User: The target is a response regulator receiver domain-containing protein from Acetobacteraceae.

Target sequence: MTGAEESCDVVVLEDDELVRDVLTDIIEDEGFAVCPAATADDALAQLDAHRCCSLLLTDIDLGPGPDGFETARVAQERHPALPVIYLTGRPGHANDRRFGPKERFLAKPFRTRELIDAMRSLGVVPQGA

Starting binder sequence: DPEFEKFEEAFNISAANENLRLMRKVLVKLIEFAVKKGKYFKKYDELLDRYKKLAKELKRRAQ

Computed backbone of the complex, before any changes:
Amino acid sequence: MTGAEESCDVVVLEDDELVRDVLTDIIEDEGFAVCPAATADDALAQLDAHRCCSLLLTDIDLGPGPDGFETARVAQERHPALPVIYLTGRPGHANDRRFGPKERFLAKPFRTRELIDAMRSLGVVPQGA
Amino acid sequence: DPEFEKFEEAFNISAANENLRLMRKVLVKLIEFAVKKGKYFKKYDELLDRYKKLAKELKRRAQ
């Protein structure tokens, strides 16, 4: 019997397995519990299942289906306090969008310090304290 | 080249963080992919060279 798998600080939405694994490793090394998701639907299900999750980290370009902006819009409708960090290799996506106070943008490739600074600016810390 | 771009993206994130373990993880996946496709060996060699150079530099800084 186990109830130990319910912790989730960050949902990471990235459609590529290798990139998703790298992001997960970086974030877990900083003390966060990560719920990786390959699709927008999986990310939303993870956020619904883990109501204490404190961040959605999403690539903007997710292949077929909703992109990261669309996914974040739905996520924040369902979870109004949820902050979002968008990852992009294309800075022009950020120029075409007005970001709210719970949204941040991070260009790829990024340093871990840049990610952690963005998370802290949104009040996101590991919940295991 | 779309098939290669995700490997380079993963490698560049790992390299920007000077994370040798993750860089090696990407290189292992890339050589497996290159063997399966019969191509990208020069790209693999280029990334491997970048890894080796960073590893030498990090060892030097630790001394």

All structures and binding outcomes here are computed predictions, not measurements.

In the binder's first helix, A10 rests against target L18 and V19, and A16 hydrogen-bonds through the backbone with target R111. I'm curious whether A10Y+A16Q is predicted to hold the target more firmly than the starting design does.

Reply: No, far less firmly, and the prediction finds no reliable bound arrangement. Tyrosine may be too large for the space alanine occupies, though A16Q could also contribute. The starting design stays.

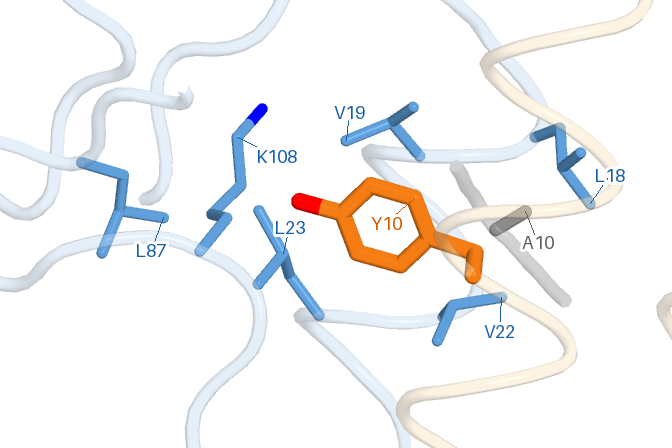
A10Y near target L18, V19, V22 and L23, with the old side chain gray, the new one orange and target residues blue. Only one of the repeated predictions is pictured each time, with dashes for its possible hydrogen bonds; the text counts only contacts that most of the models share.

User: What is the expected affinity change for I13L+N17Q+K52I? Binder I13 touches target V22, P109 and F110, while N17 lies against target R111 and T112 and hydrogen-bonds to F110 and T112. K52, in the third helix, has no lasting contact.

Reply: An increase, making this the best design so far. L13 keeps target P109 and F110 and trades V22 for L23. Q17 keeps the hydrogen bonds and reaches target I26, while I52 stays off the interface. Binder A16 loses its hydrogen bond, and binder L22 its contact with target I26. Leucine's shape and glutamine's extra length may fit this surface better, but their effects cannot be separated.

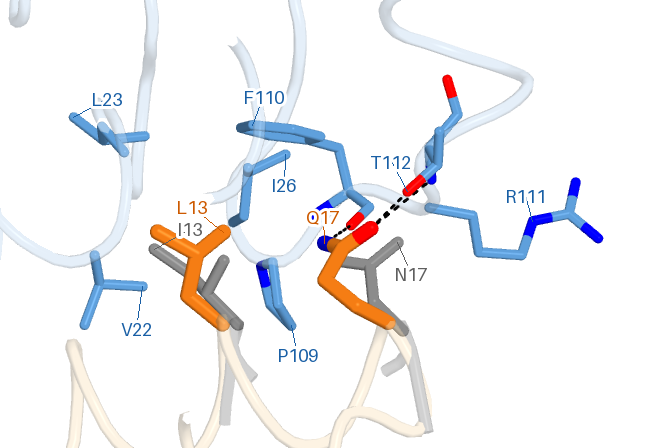
I13L and N17Q with target V22, L23, I26 and P109 through T112.

User: Does Q17M+K29R reduce predicted binding? Binder Q17 makes those hydrogen bonds, and K29, in the second helix, touches target L18.

Reply: Yes, sharply, leaving no dependable model of the complex. Methionine lacks the amide that bonds to the backbone of target F110 and T112, a likely cause, although K29R is not cleared.

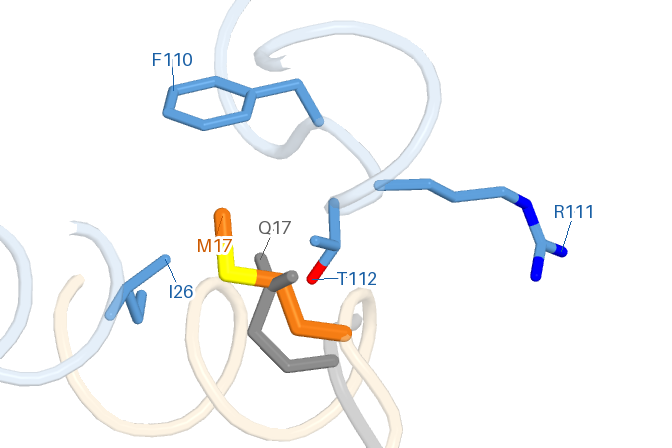
Q17M beside target I26, F110, R111 and T112.

User: Would E9K+Q17N be predicted to grip more firmly than the best design so far? Binder E9 touches target V19 and forms a salt bridge with K108, but lies near the target's acidic E14 and D59. Q17 bonds to the target loop at F110 and T112.

Reply: No, much less firmly, with no trustworthy placement on the target. Asparagine made those bonds in the starting design, so suspicion falls on E9K, which would put a positive charge beside target K108.

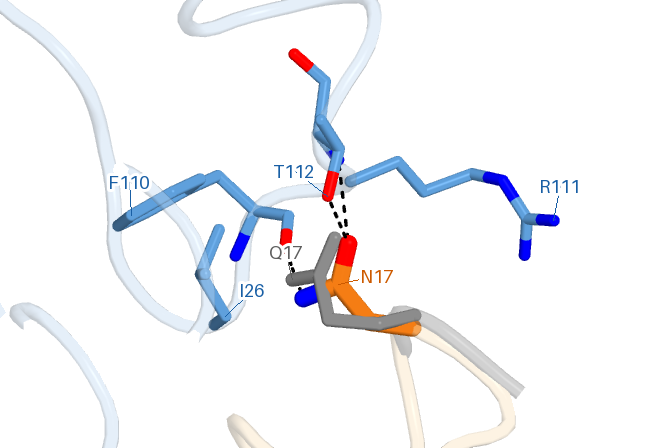
Q17N beside target I26, F110, R111 and T112.

User: How is affinity expected to change with K6W+K25H? Binder K6 pairs with target E14 and touches D16 and V19, and binder K25 pairs with target D25.

Reply: It falls steeply, and the binding position becomes uncertain. Both salt bridges would be lost, and a bulky tryptophan probably suits the acidic patch around target E14 poorly.

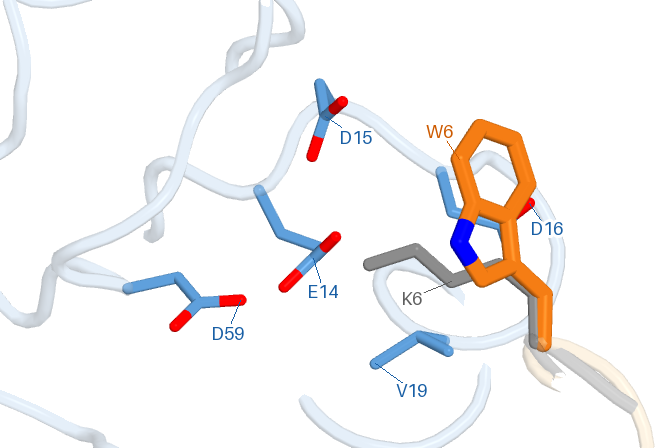
K6W near target E14, D15, D16, V19 and D59.

User: Does Y44L+E46R weaken predicted binding? Both positions are in the binder's third helix, with no steady hold on the target.

Reply: No, it strengthens it, and this becomes the best design so far. Neither new residue engages the target, so contacts do not explain the gain. An effect on the binder's own fold is possible.

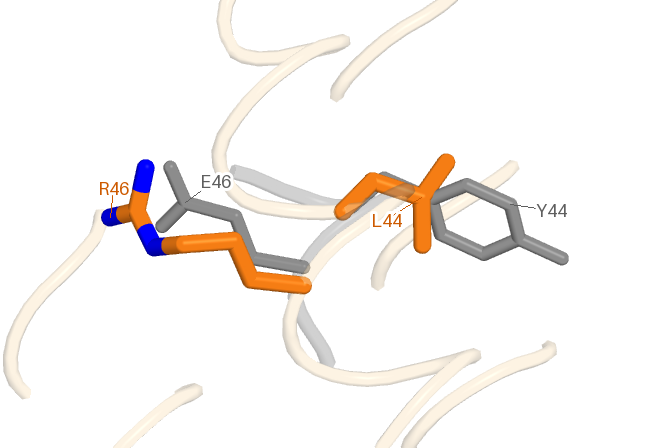
Y44L and E46R, with no target residue close enough to draw.

User: I'd like to know whether A10F+A16D binds more firmly in the model than the best design so far. Binder A10 sits against target L18 and V19, and A16 now only grazes target P109, F110 and R111.

Reply: No, far less firmly, and no convincing complex is predicted. Phenylalanine suits a hydrophobic surface chemically, but like tyrosine it may not fit here. Aspartate, which tends to destabilize helices, could add to the loss.

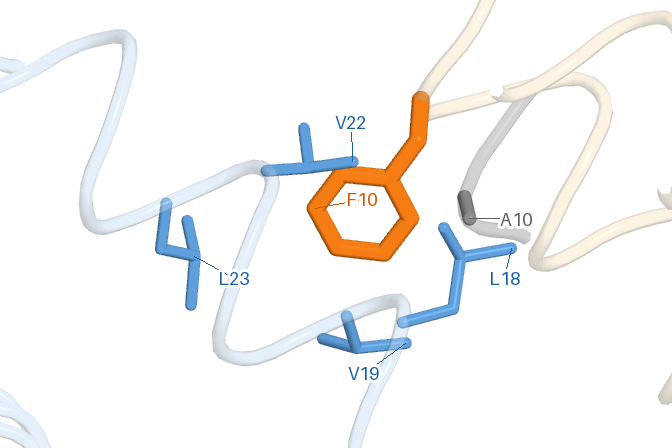
A10F near target L18, V19, V22 and L23.

User: What affinity change is expected for F7R+E9P+A16G? Binder F7 leans on target L18, E9 pairs with target K108, and A16 skims the target loop.

Reply: A large decrease, with no well-defined binding mode. The variant gives up a hydrophobic contact and a salt bridge, and both proline and glycine can unsettle the first helix. Any of these could be responsible.

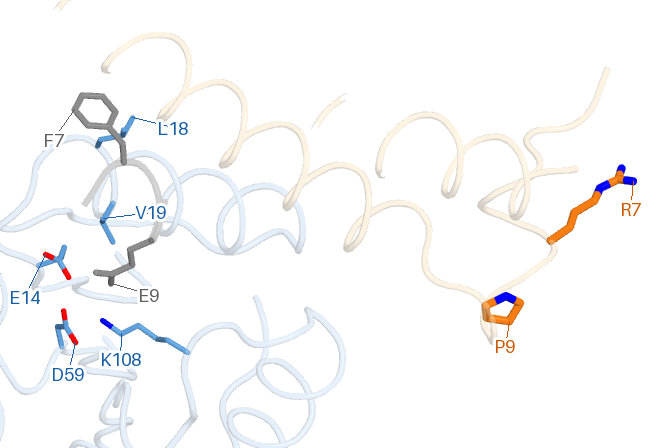
E9P and F7R overlaid on the earlier design's pose, with target E14, L18, V19, D59 and K108.

User: Is K6F+L13K predicted to reduce binding? Binder K6 pairs with target E14, and L13 nestles against target L23, P109 and F110.

Reply: Yes, greatly, and the model cannot place the binder with confidence. The variant removes a charge from an acidic patch and adds one to a hydrophobic patch, so both substitutions look mismatched.

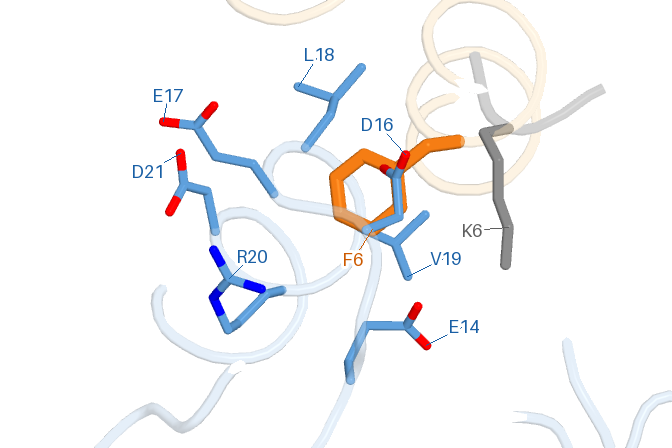
K6F overlaid on the earlier design's pose, near target E14 and D16 through D21.

User: Does the prediction have A16F+K29L holding more firmly than the best design so far? Binder A16 brushes target P109 through R111, and K29 touches target L18.

Reply: No, much less firmly, with no credible bound structure. A ring at position 16 may crowd the target loop. Leucine seems a reasonable neighbor for target L18, but its own effect is unknown.

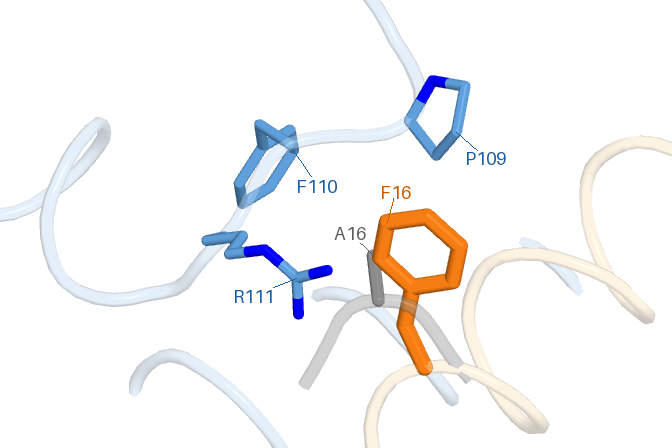
A16F beside target P109, F110 and R111.

User: What is the expected effect of E9K+A10G+V26A on affinity? Binder E9 pairs with target K108, A10 touches target L18 and V19, and V26 also meets target L18.

Reply: A large drop, without a reliable docked arrangement. Charge reversal at position 9 again accompanies a loss, and the two smaller residues would probably cover target L18 less well.

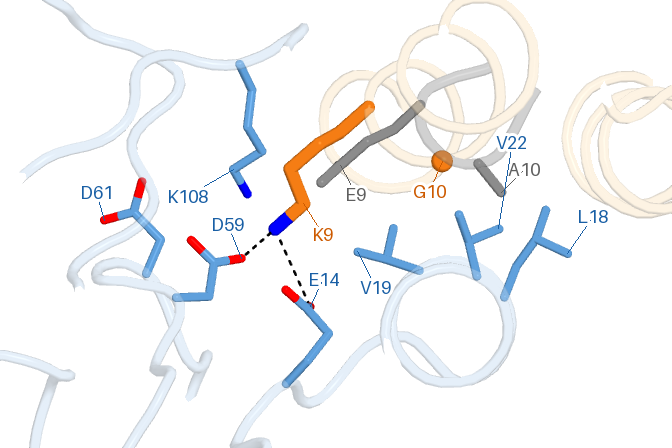
E9K and A10G with target E14, L18, V19, V22, D59, D61 and K108.

User: Does L22N+K25N lower predicted binding? In the binder's second helix, L22 lies against target V22 and D25, and K25 forms a salt bridge with that same aspartate.

Reply: Yes, severely, and the complex is no longer predicted with confidence. Short, polar asparagine is probably a poor substitute for leucine against target V22, and at position 25 it offers neither a charge nor much hydrophobic surface.

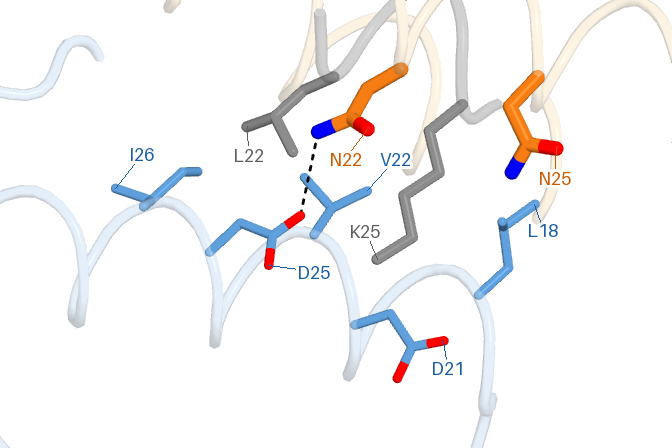
L22N and K25N with target L18, D21, V22, D25 and I26.

User: I'm curious whether K25F+K43E is modelled as binding more firmly than the best design so far. Binder K25 pairs with target D25, while K43, in the third helix, makes no lasting contact.

Reply: Yes, more firmly, and it becomes the best design so far. F25 gives up the salt bridge and settles against target L18 and D21, binder L22 regains target I26, and E43 stays off the interface. Extra hydrophobic cover for target L18 plausibly outweighs the lost charge pair, though K43E may contribute. This also suggests that the earlier losses with K25H and K25N were not simply about that salt bridge.

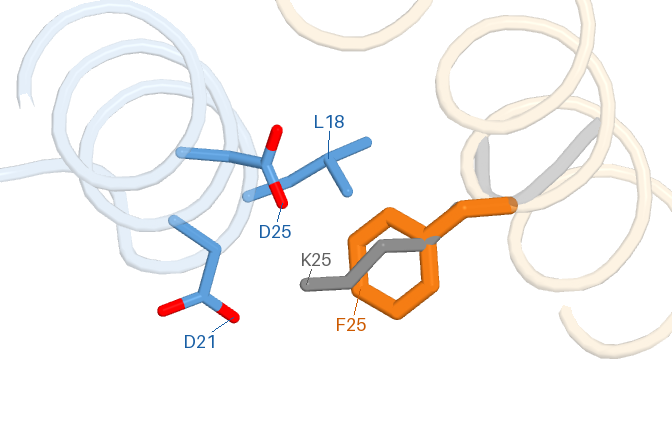
K25F with target L18, D21 and D25.

User: What is the expected affinity change for R21K+L22I+F25Y? Binder R21 forms salt bridges with target D25 and D29, L22 touches target V22, D25 and I26, and F25 meets target L18 and D21.

Reply: A decrease. I22 and Y25 keep the same partners, Y25 adds a hydrogen bond to target D21, and binder N19 gains one to target D29. K21, however, holds neither aspartate. Losing arginine's broad guanidinium group probably costs more than the new bonds return, so the variant is set aside.

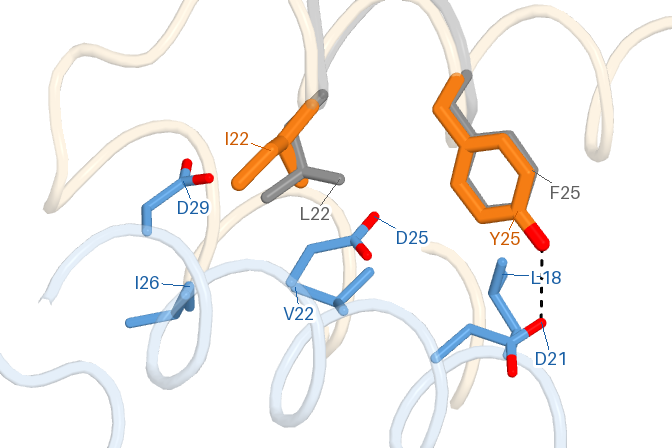
L22I and F25Y with target L18, D21, V22, D25, I26 and D29.

User: Does I31A+D45E reduce predicted binding? Binder I31, in the second helix, and D45, in the third, have no steady target contacts.

Reply: No, binding holds at about the same level. Neither new residue engages the target, which fits the lack of change, and neither is carried forward.

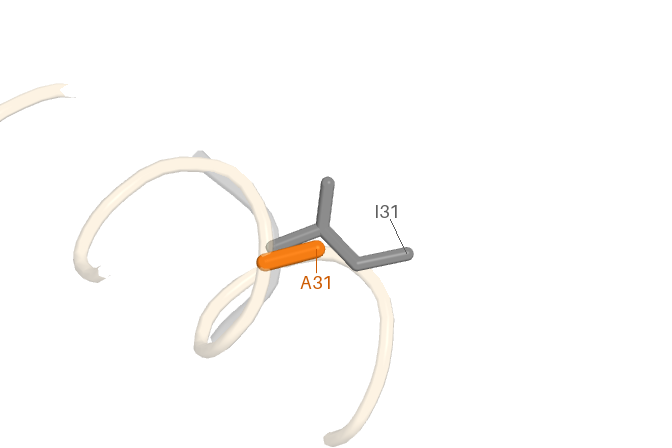
I31A, with no target residue close enough to draw.

User: Is A10L+A16E+R21E predicted to bind more firmly than the best design so far? Binder A10 touches target L18 and V19, A16 grazes the target loop, and R21 pairs with target D25 and D29.

Reply: No, far less firmly, and no dependable complex emerges. Glutamate at position 21 would face two aspartates and probably be repelled, while leucine may overfill position 10.

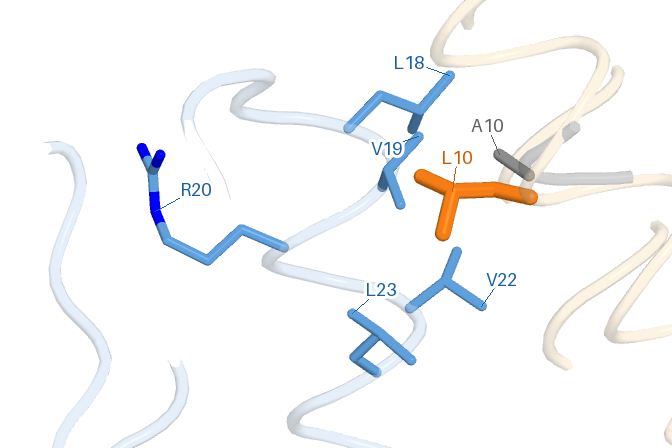
A10L overlaid on the earlier design's pose, near target L18, V19, R20, V22 and L23.

User: Which design is best overall?

Reply: The one carrying I13L+N17Q+K52I, Y44L+E46R and K25F+K43E. It is predicted to bind far better than the starting design, with a confidently modelled interface.

Final binder sequence: DPEFEKFEEAFNLSAAQENLRLMRFVLVKLIEFAVKKGKYFKELDRLLDRYIKLAKELKRRAQ

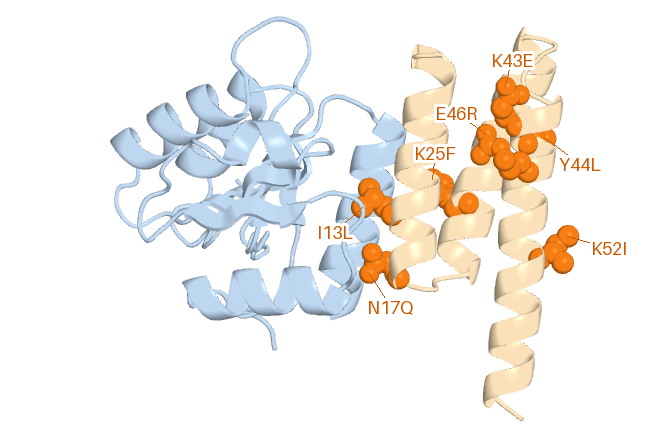
The whole final complex, with the target pale blue, the binder pale orange and side chains that differ from the start as orange spheres.

User: What does this target want from a binder?

Reply: The predictions favor a hydrophobic center with polar anchors around it, supplied by the binder's first two helices. Binder F7, A10, F25, V26 and K29 surround target L18. Leucine at binder position 13 meets target L23, P109 and F110, and leucine at 22 covers target V22 and I26.

At the edges, they favor lysine at binder position 6 for target E14, glutamate at 9 for target K108, and arginine at 21 for target D25 and D29. Position 17 suits an amide, glutamine in the best design, that can hydrogen-bond to target F110 and T112.

They favor keeping alanine at binder positions 10 and 16, and avoiding reversed charges at 9 and 21, aromatic rings at 6, polar or charged residues at 13 and 22, and helix-breaking residues in the first helix. Every variant combines substitutions, so these preferences are inferences about individual positions, and the predicted gain from the third helix remains unexplained by target contacts.